# Interface edits in a minibinder against a DUF3859 domain-containing protein

The target was a DUF3859 domain-containing protein from Betaproteobacteria.

Target sequence: MTKFVFFCRSSFLLLCFFCSSGIAGQEAKITEYGIYNDARELIKQTKVVPADQIVRFGFCFEVFVNFFDDNKYMLTQTLVHPEILDDGGWPNKGYNVPRKFKVVNGTAFGCVGYNARAEKEAPAGEWVFSLSDGSDELVQFKFILK

Starting binder sequence: MEVELLDKSGNKVDFKADFSEDELLKYLGLDDDDDDSFDNNKVYDLQKKIRKQSADDVPNLKSAYLVAEVDGDRYEVTLNFYDSSDDDN

Folding the sequences together gives this model.
Amino acid sequence: MTKFVFFCRSSFLLLCFFCSSGIAGQEAKITEYGIYNDARELIKQTKVVPADQIVRFGFCFEVFVNFFDDNKYMLTQTLVHPEILDDGGWPNKGYNVPRKFKVVNGTAFGCVGYNARAEKEAPAGEWVFSLSDGSDELVQFKFILK
Amino acid sequence: MEVELLDKSGNKVDFKADFSEDELLKYLGLDDDDDDSFDNNKVYDLQKKIRKQSADDVPNLKSAYLVAEVDGDRYEVTLNFYDSSDDDN
Repeated sequence: MTKFVFFCRSSFLLLCFFCSSGIAGQEAKITEYGIYNDARELIKQTKVVPADQIVRFGFCFEVFVNFFDDNKYMLTQTLVHPEILDDGGWPNKGYNVPRKFKVVNGTAFGCVGYNARAEKEAPAGEWVFSLSDGSDELVQFKFILK
Repeated sequence: MEVELLDKSGNKVDFKADFSEDELLKYLGLDDDDDDSFDNNKVYDLQKKIRKQSADDVPNLKSAYLVAEVDGDRYEVTLNFYDSSDDDN
């Protein structure tokens, strides 16, 4: 008797529901942020960074993915920052670059940041990072330099 | 490698830049290992190199689009170029 109910309970329906509802969108979780030393160790957790100084700042994240292990989870890093003039007088305001991250046990982990090697490379203002998977923005993180 | 340049008038110019796809990955901080994800200055070195190499052919450069395929991975990069004459009043 219970065997008929067991067959009719057909966990298959539940499986179909899971398959049809799909997996919720990926979101990144910030695990660390602030000012780093040259050895890439966090020395101060802050979203406010000294402007016009030699400084290294950024953040670390993790994101749950629907696959276990991969060496090559590709995201687009975008940085938008206040105008910086190079030595030829040409302005730069940020960039978009691909970044690769490992996936271990269904989780991608990584860090992104900026390294100002001269005072003129860290103007005051808003510095906005984002990480995107195609058109899906996973995280946006803003520092204020002042 | 091949680079598609766009000038401010909307003209596209195919340009042969004096670096390889592997060298592009170095500029992006993507040559293996680890992680110079904080060393963004290499990207600005790439922008400067493209502007210098293309100056005679595309004096009013607006953007560059680069596609590299290395070890089965495809990398797309768009670089934007500003100039101070945009503020010339």

Every structure and binding effect described here was predicted by computation, not measured.

## 1. S37D

The binder's loop residue S37, which lay against target R99 and V112 and hydrogen-bonded to the C111 backbone, became aspartate. The edit was predicted to be neutral, and the starting design remained the running best. D37 only grazed target R40 and R99, so its charge apparently found no firm partner.

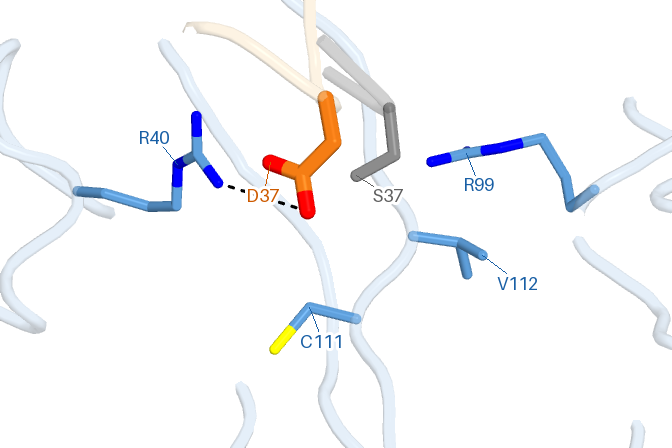
S37D, with the old side chain in gray, the new one in orange, and target R40, R99, C111 and V112 in blue. The close-ups each come from a single predicted structure, whose polar contacts are dashed; the text goes by what most predictions agree on, which may be fewer bonds.

## 2. D39W, N40A and V43F

Loop residue D39 had skimmed target R117. In helix 2, N40 had touched target Y95 and Y114 and hydrogen-bonded to the N115 backbone, while V43 had met target Y95 and V97. Together the edits were predicted to weaken binding and were dropped. W39 spread across target Y36, R56, F57 and G113 to N115, but the binder shifted and its F38 lost R56 and F57. The neighboring aromatics may have competed for one surface.

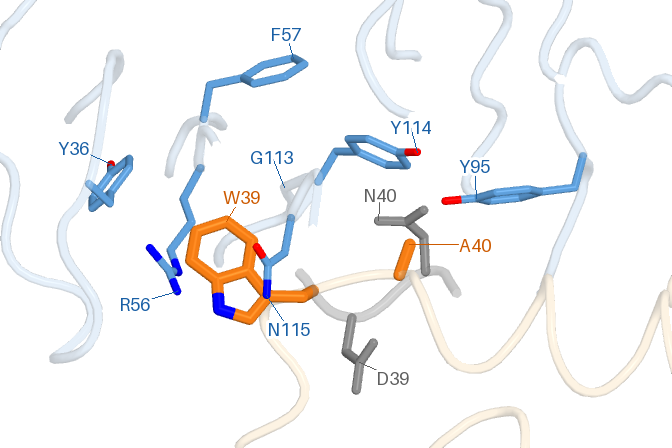
D39W and N40A beside target Y36, R56, F57, Y95 and N115.

## 3. N40Q

This edit lengthened the helix 2 amide that contacted target Y95, Y114 and N115. It was predicted to be harmless but was not retained. Of those partners Q40 kept only Y95, while binder N41 took over bonding to the target N115 backbone, possibly compensating.

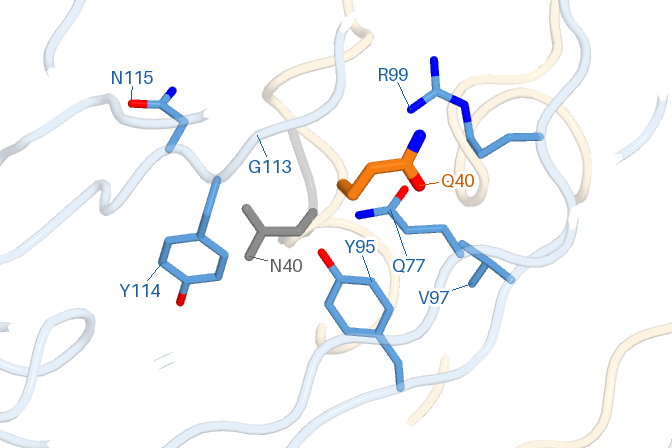
N40Q near target Y95, Y114 and N115.

## 4. S37D and D83S

Two loop edits were paired: S37 had contacted target R99, C111 and V112, and D83 had brushed target W90 and P91. Affinity was expected to stay about the same, and neither was kept. Both new side chains made only marginal contact, which probably limited their influence.

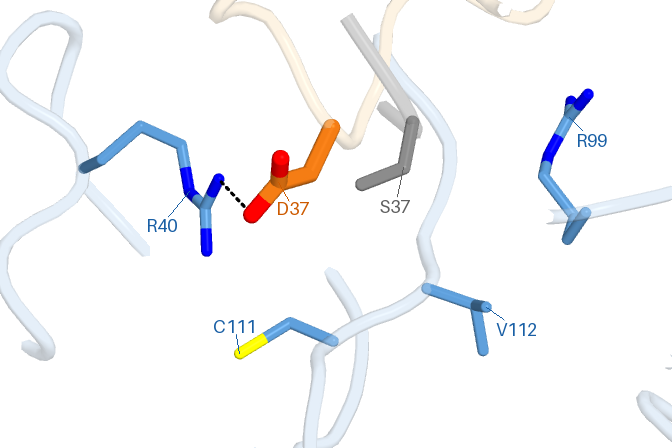
S37D with target R40, R99, C111 and V112.

## 5. F38K, N40Q and Y75A

Loop residue F38 had nestled among target Y36, R56 to G58 and C111 to G113. N40 had bonded to target N115, and Y75, on strand 4, had rested on target M74 and P98 and hydrogen-bonded to K100. Predicted to impair binding, the mutant was discarded. Q40 bonded to target Y95 and R99, but K38 scarcely reached the target and A75 had no stable contact. Since N40Q alone was tolerated, losing one or both rings was the likely cause.

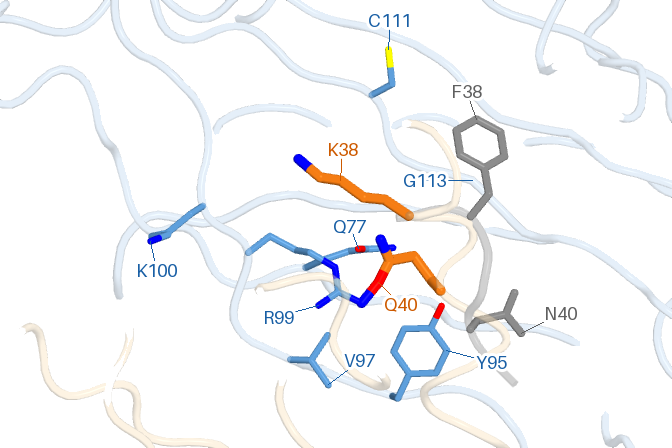
F38K and N40Q among target Y95, R99, C111 and G113.

## 6. R51K

In helix 2, R51 had leaned on target W90. Its replacement by lysine was predicted to be neutral, leaving the running best unchanged. K51 met the same indole, suggesting that either long, positively charged side chain suited this aromatic surface.

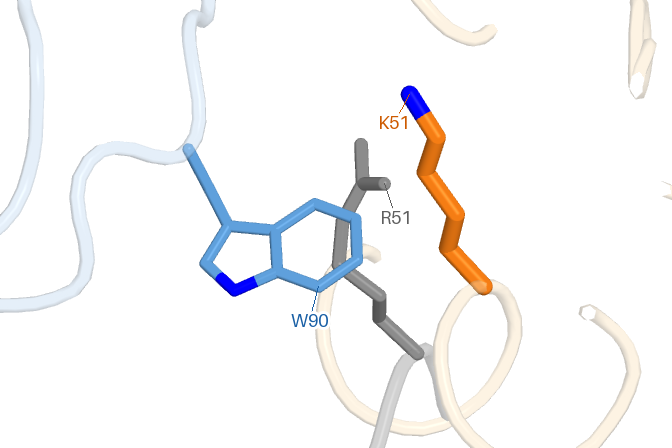
R51K beside target W90.

## 7. F38L and R51E

These edits replaced the loop ring lying between target Y36 and G113 and the helical arginine on target W90. The pair was expected to reduce affinity and was set aside. L38 covered less of the original patch, and E51 still touched target W90, but binder K48 lost its salt bridge to target D87. Poorer packing, or an added acid near target D86 and D87, could have been responsible.

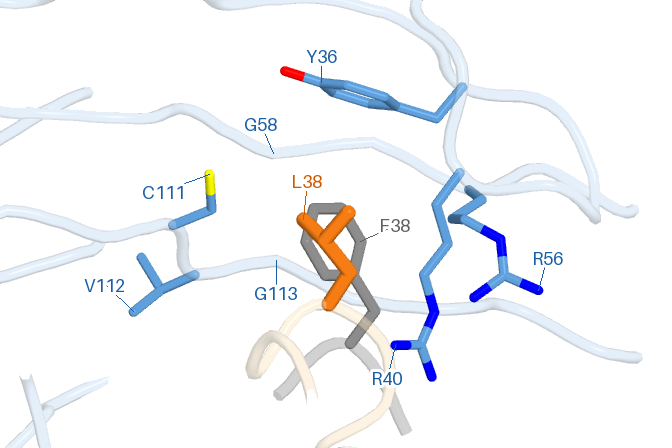
F38L with target Y36, R40, C111 and V112.

## 8. N41Q, Y44F and Q47R

Along helix 2, N41 had touched target R117, Y44 had hydrogen-bonded to target H81 and contacted N92 and Y95, and Q47 had grazed target N92 and G94. Predicted binding hardly changed, so the edits were not adopted. Q41 bonded to target R117 and R47 formed a salt bridge with target D86, whereas F44, lacking a hydroxyl, lost the bond to target H81. Gains and losses may have cancelled.

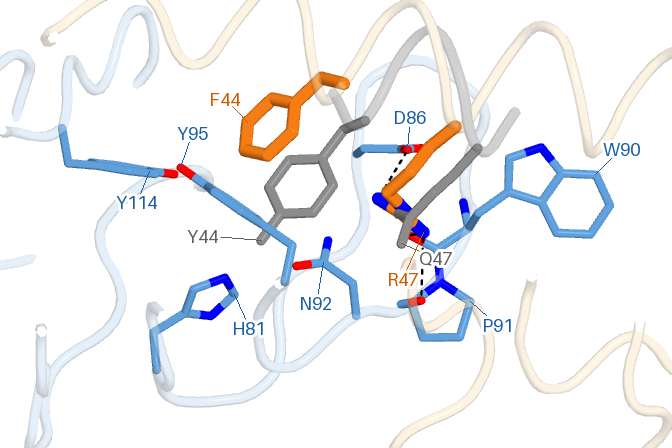
Y44F and Q47R near target H81, D86, N92 and Y114.

## 9. F38Y and Q47F

F38, in the loop against target Y36, R56 to G58 and C111 to G113, gained a hydroxyl. Q47, only loosely touching target N92 and G94 from helix 2, became aromatic. The mutant was predicted to strengthen binding and became the running best. Y38 lay against target R40 and C111 to G113, and F47 covered target N92 and Y95. Filling that underused surface plausibly helped, although neither edit was tested alone.

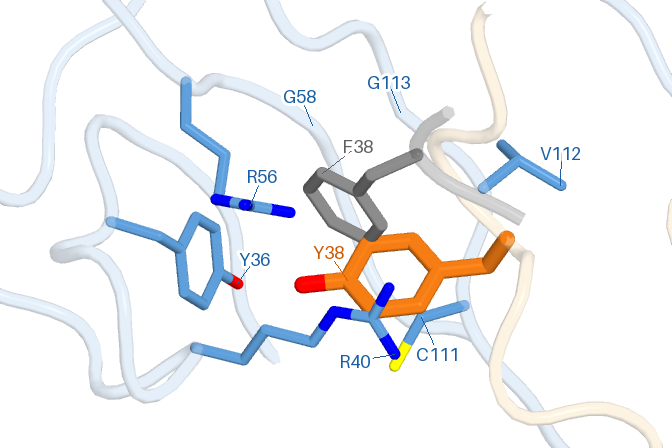
F38Y among target Y36, R40, C111, V112 and G113.

## 10. Y38T, R51W and T78Q

Y38 had contacted target R40 and C111 to G113, R51 had rested on target W90, and T78 had paired strand 4 with the backbone of target N96. This combination was predicted to be strongly deleterious and was rejected. The binder could no longer be placed reliably on the target, so no particular contact could be blamed.

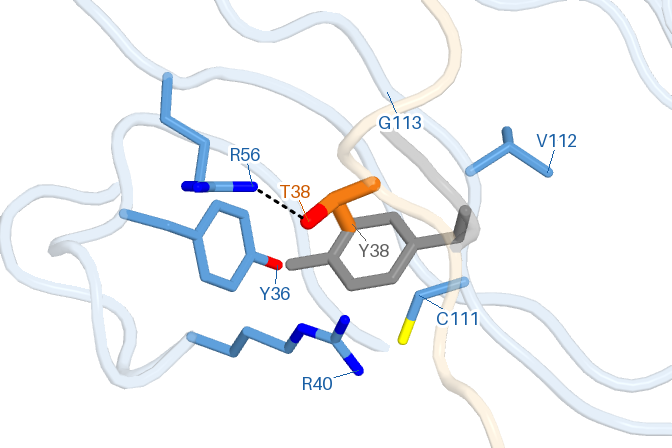
Y38T with target R40, C111, V112 and G113.

## 11. I50V

I50, in helix 2, had made no lasting contact with the target. Shortening it to valine was expected to enhance affinity greatly, and the edit was carried forward. V50 likewise stayed off the target, although binder N40 regained target Y114 and replaced binder N41 in bonding to the N115 backbone. The contacts did not explain so large an effect; altered packing within the binder was one possibility.

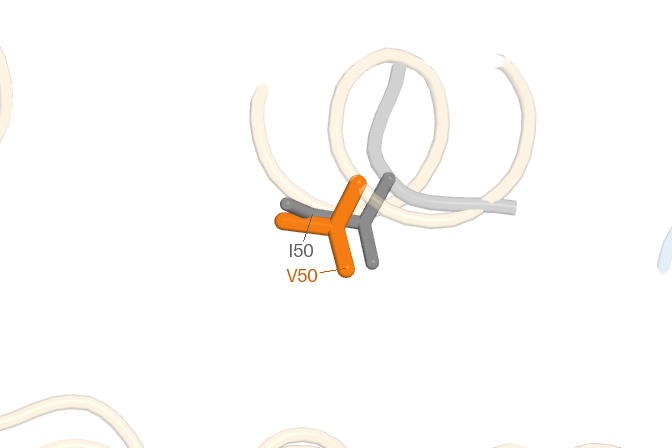
I50V, with no target residue close enough to be drawn.

## 12. N40R and F81Y

N40 had touched target Y114 and bonded to the N115 backbone, while loop residue F81 had skirted target P91 to K93. The edits were predicted to be harmful and were not kept. Y81 remained peripheral, but the new arginine lost both contacts and approached target R99, making charge repulsion a plausible cause.

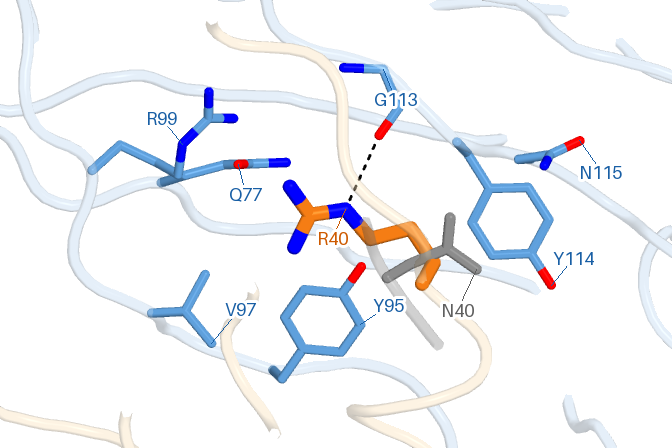
N40R near target R99, Y114 and N115.

## 13. D35E, A55V and D83S

Loop residues D35 and D83 had lightly touched target K102 and P91, respectively, and A55 in helix 2 had lacked a regular partner. Predicted to improve binding, all three edits entered the running best. E35 made no stable contact, V55 reached target W90, and S83 hydrogen-bonded to target K93. Binder D36 also gained a salt bridge to target R99 and a bond to the K100 backbone. Both hydrophobic and polar gains may have contributed, though D83S had brought no predicted benefit alongside S37D.

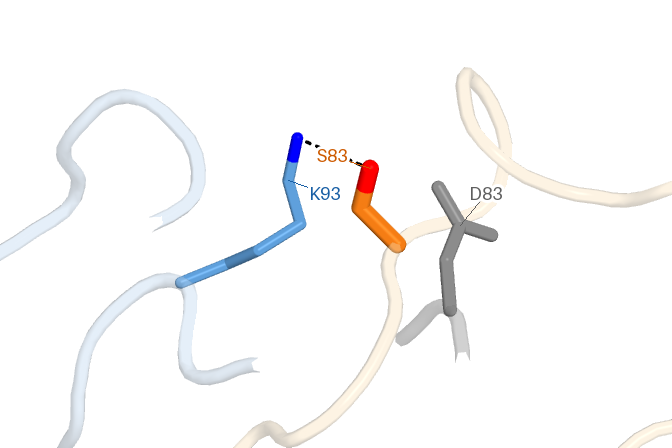
D83S beside target K93, with the old binder laid onto the new pose.

## 14. N40H and L79K

N40 had engaged target Y114 and N115, and L79 on strand 4 had brushed target G94 and Y95. Binding was predicted to weaken sharply, and the running best stood. H40 preserved its predecessor's contacts and K79 bonded to target N92 and G94, yet binder D36 lost its bonds to target R99 and K100. That loss, or the cost of partly burying a lysine, may have outweighed the additions.

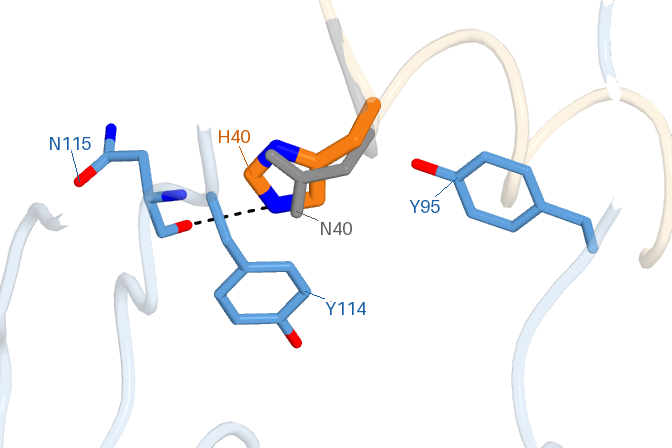
N40H with target Y95, Y114 and N115.

## 15. D33Q, R51M and F81Y

Loop residue D33 had formed salt bridges with target K72 and K100, R51 had paired with target D86 while lying on W90, and F81 had bordered target P91 to K93. The mutant was predicted to be very harmful and was dropped. M51 and Y81 both touched target W90, but Q33 disengaged and the binder shifted. Removing complementary charges probably contributed, although the edits could not be separated.

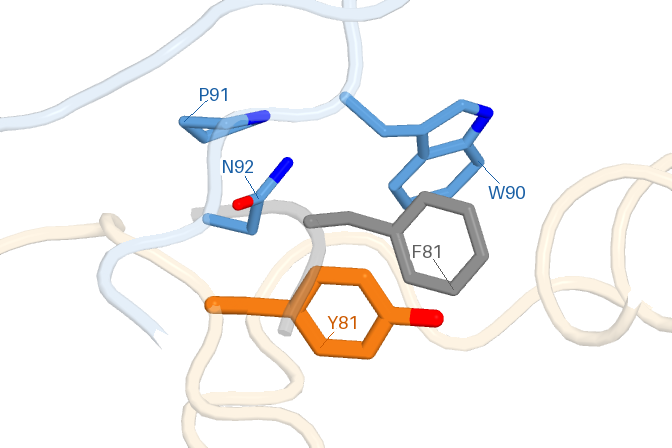
F81Y beside target W90, P91 and N92.

## 16. N40P

Proline replaced the helix 2 asparagine that met target Y114 and the N115 backbone. The edit was predicted to impair binding and was discarded. P40 kept the Y114 contact without the hydrogen bond, and binder D36 lost its bonds to target R99 and K100. Because glutamine had earlier surrendered the N115 bond harmlessly, proline's rigid backbone may have mattered more, by disturbing the preceding loop.

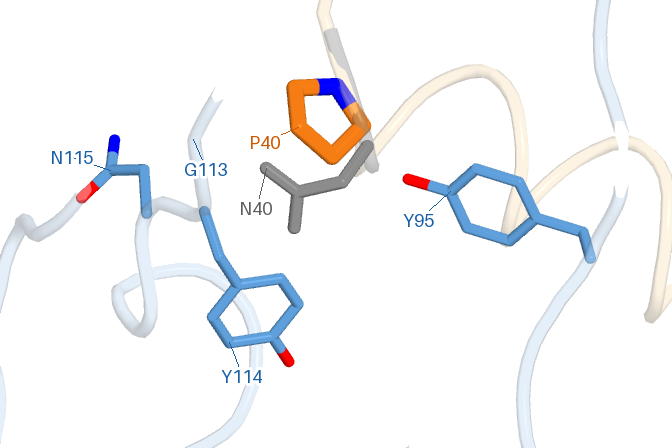
N40P near target Y95, G113, Y114 and N115.

## 17. D36T, Y75V and L79V

D36 had tied its loop to target R99 and K100. On strand 4, Y75 had covered target M74, P98 and K100, and L79 had skimmed target G94 and Y95. These edits were expected to reduce affinity substantially and were rejected. T36 instead bonded through its backbone to target R40, V75 retained only target P98, and V79 fell out of contact. Losing the salt bridge and the tyrosine's broad coverage was a likely explanation.

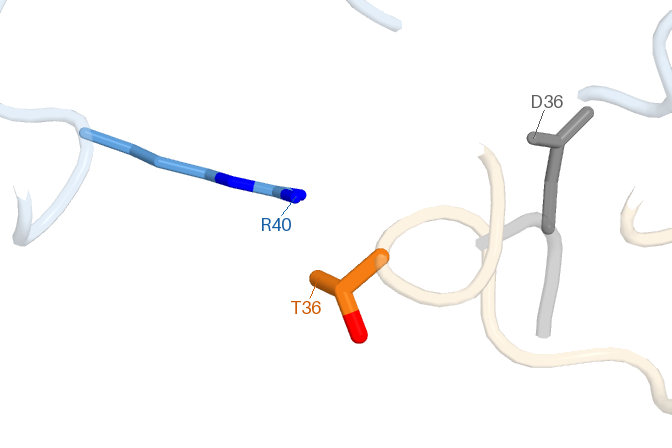
D36T beside target R40, with the old binder laid onto the new pose.

## 18. F81I

Loop residue F81 had made only glancing contact with target P91, N92 and K93. Isoleucine there was predicted to be highly deleterious, so phenylalanine stayed. I81 still grazed target P91 and N92, too small a local change to explain the result. Elsewhere, binder D36 lost target R99 and binder Y38 moved toward target R40, C111 and V112, suggesting that the ring supported the interface indirectly.

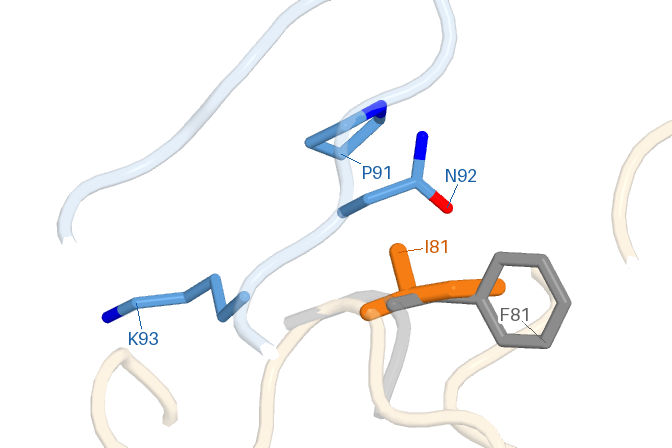
F81I with target P91, N92 and K93.

## 19. L28F and F47L

L28 in helix 1 had rested on target V97 and P98, and F47 in helix 2 on target N92 and Y95. The pair was predicted to weaken binding markedly and was not kept. F28 retained only target P98, L47 scarcely reached target N92, and the binder shifted. Too much bulk at one site, too little at the other, or both may have spoiled the fit.

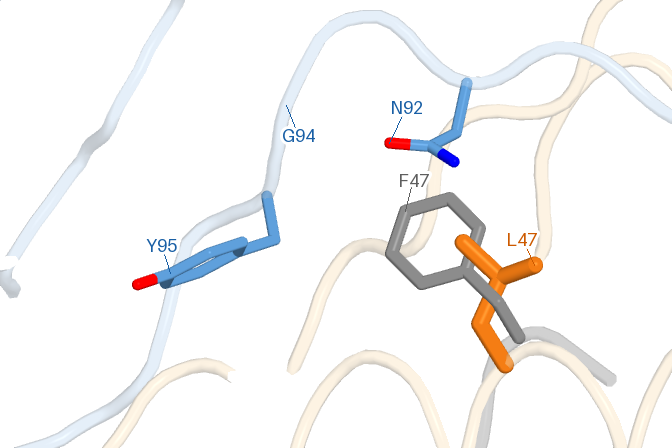
F47L near target N92, G94 and Y95.

## The best design and what the predictions favored

Mutant 13 was the best overall. It carried D35E, F38Y, Q47F, I50V, A55V and D83S, had a confidently modelled interface, and was predicted to bind far more strongly than the starting design.

Final binder sequence: MEVELLDKSGNKVDFKADFSEDELLKYLGLDDDDEDSYDNNKVYDLFKKVRKQSVDDVPNLKSAYLVAEVDGDRYEVTLNFYSSSDDDN

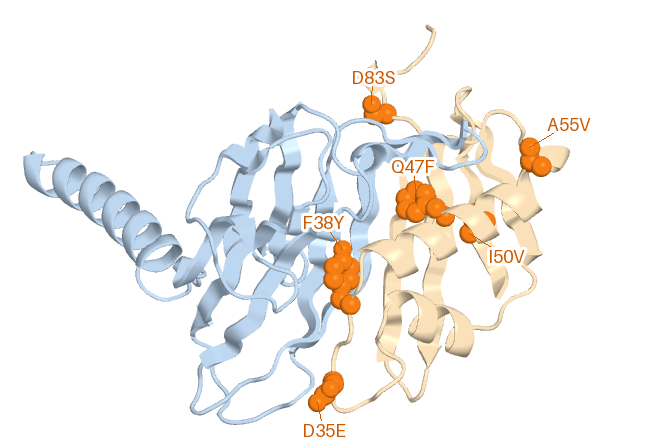
The final complex, with the target in pale blue, the binder in pale orange, and side chains that differ from the start as orange spheres.

The predictions favored aromatic and aliphatic coverage of the target from W90 to K100. Binder Y38, V43, Y44 and F47 gathered around target Y95, with Y38 now hydrogen-bonding to target Q77 and Y95. Binder L28, L30 and Y75 covered target P98, and binder R51 and V55 met target W90. Backbone bonds joined binder T78 and N80 to the same stretch.

Around this core, the favored design matched charges: binder D33 with target K72 and K100, binder D36 with target R99, and binder R51 with target D86. The predictions also favored an amide at binder position 40, valine at 50 and phenylalanine at 81, the last two despite little or no target contact.

They disfavored proline at binder position 40 and isoleucine at 81. On the weaker evidence of combined edits, they also argued against removing the rings at 38, 47 or 75, neutralizing 33, 36 or 51, adding bulk at 28 or 39, and placing a positive charge near target R99.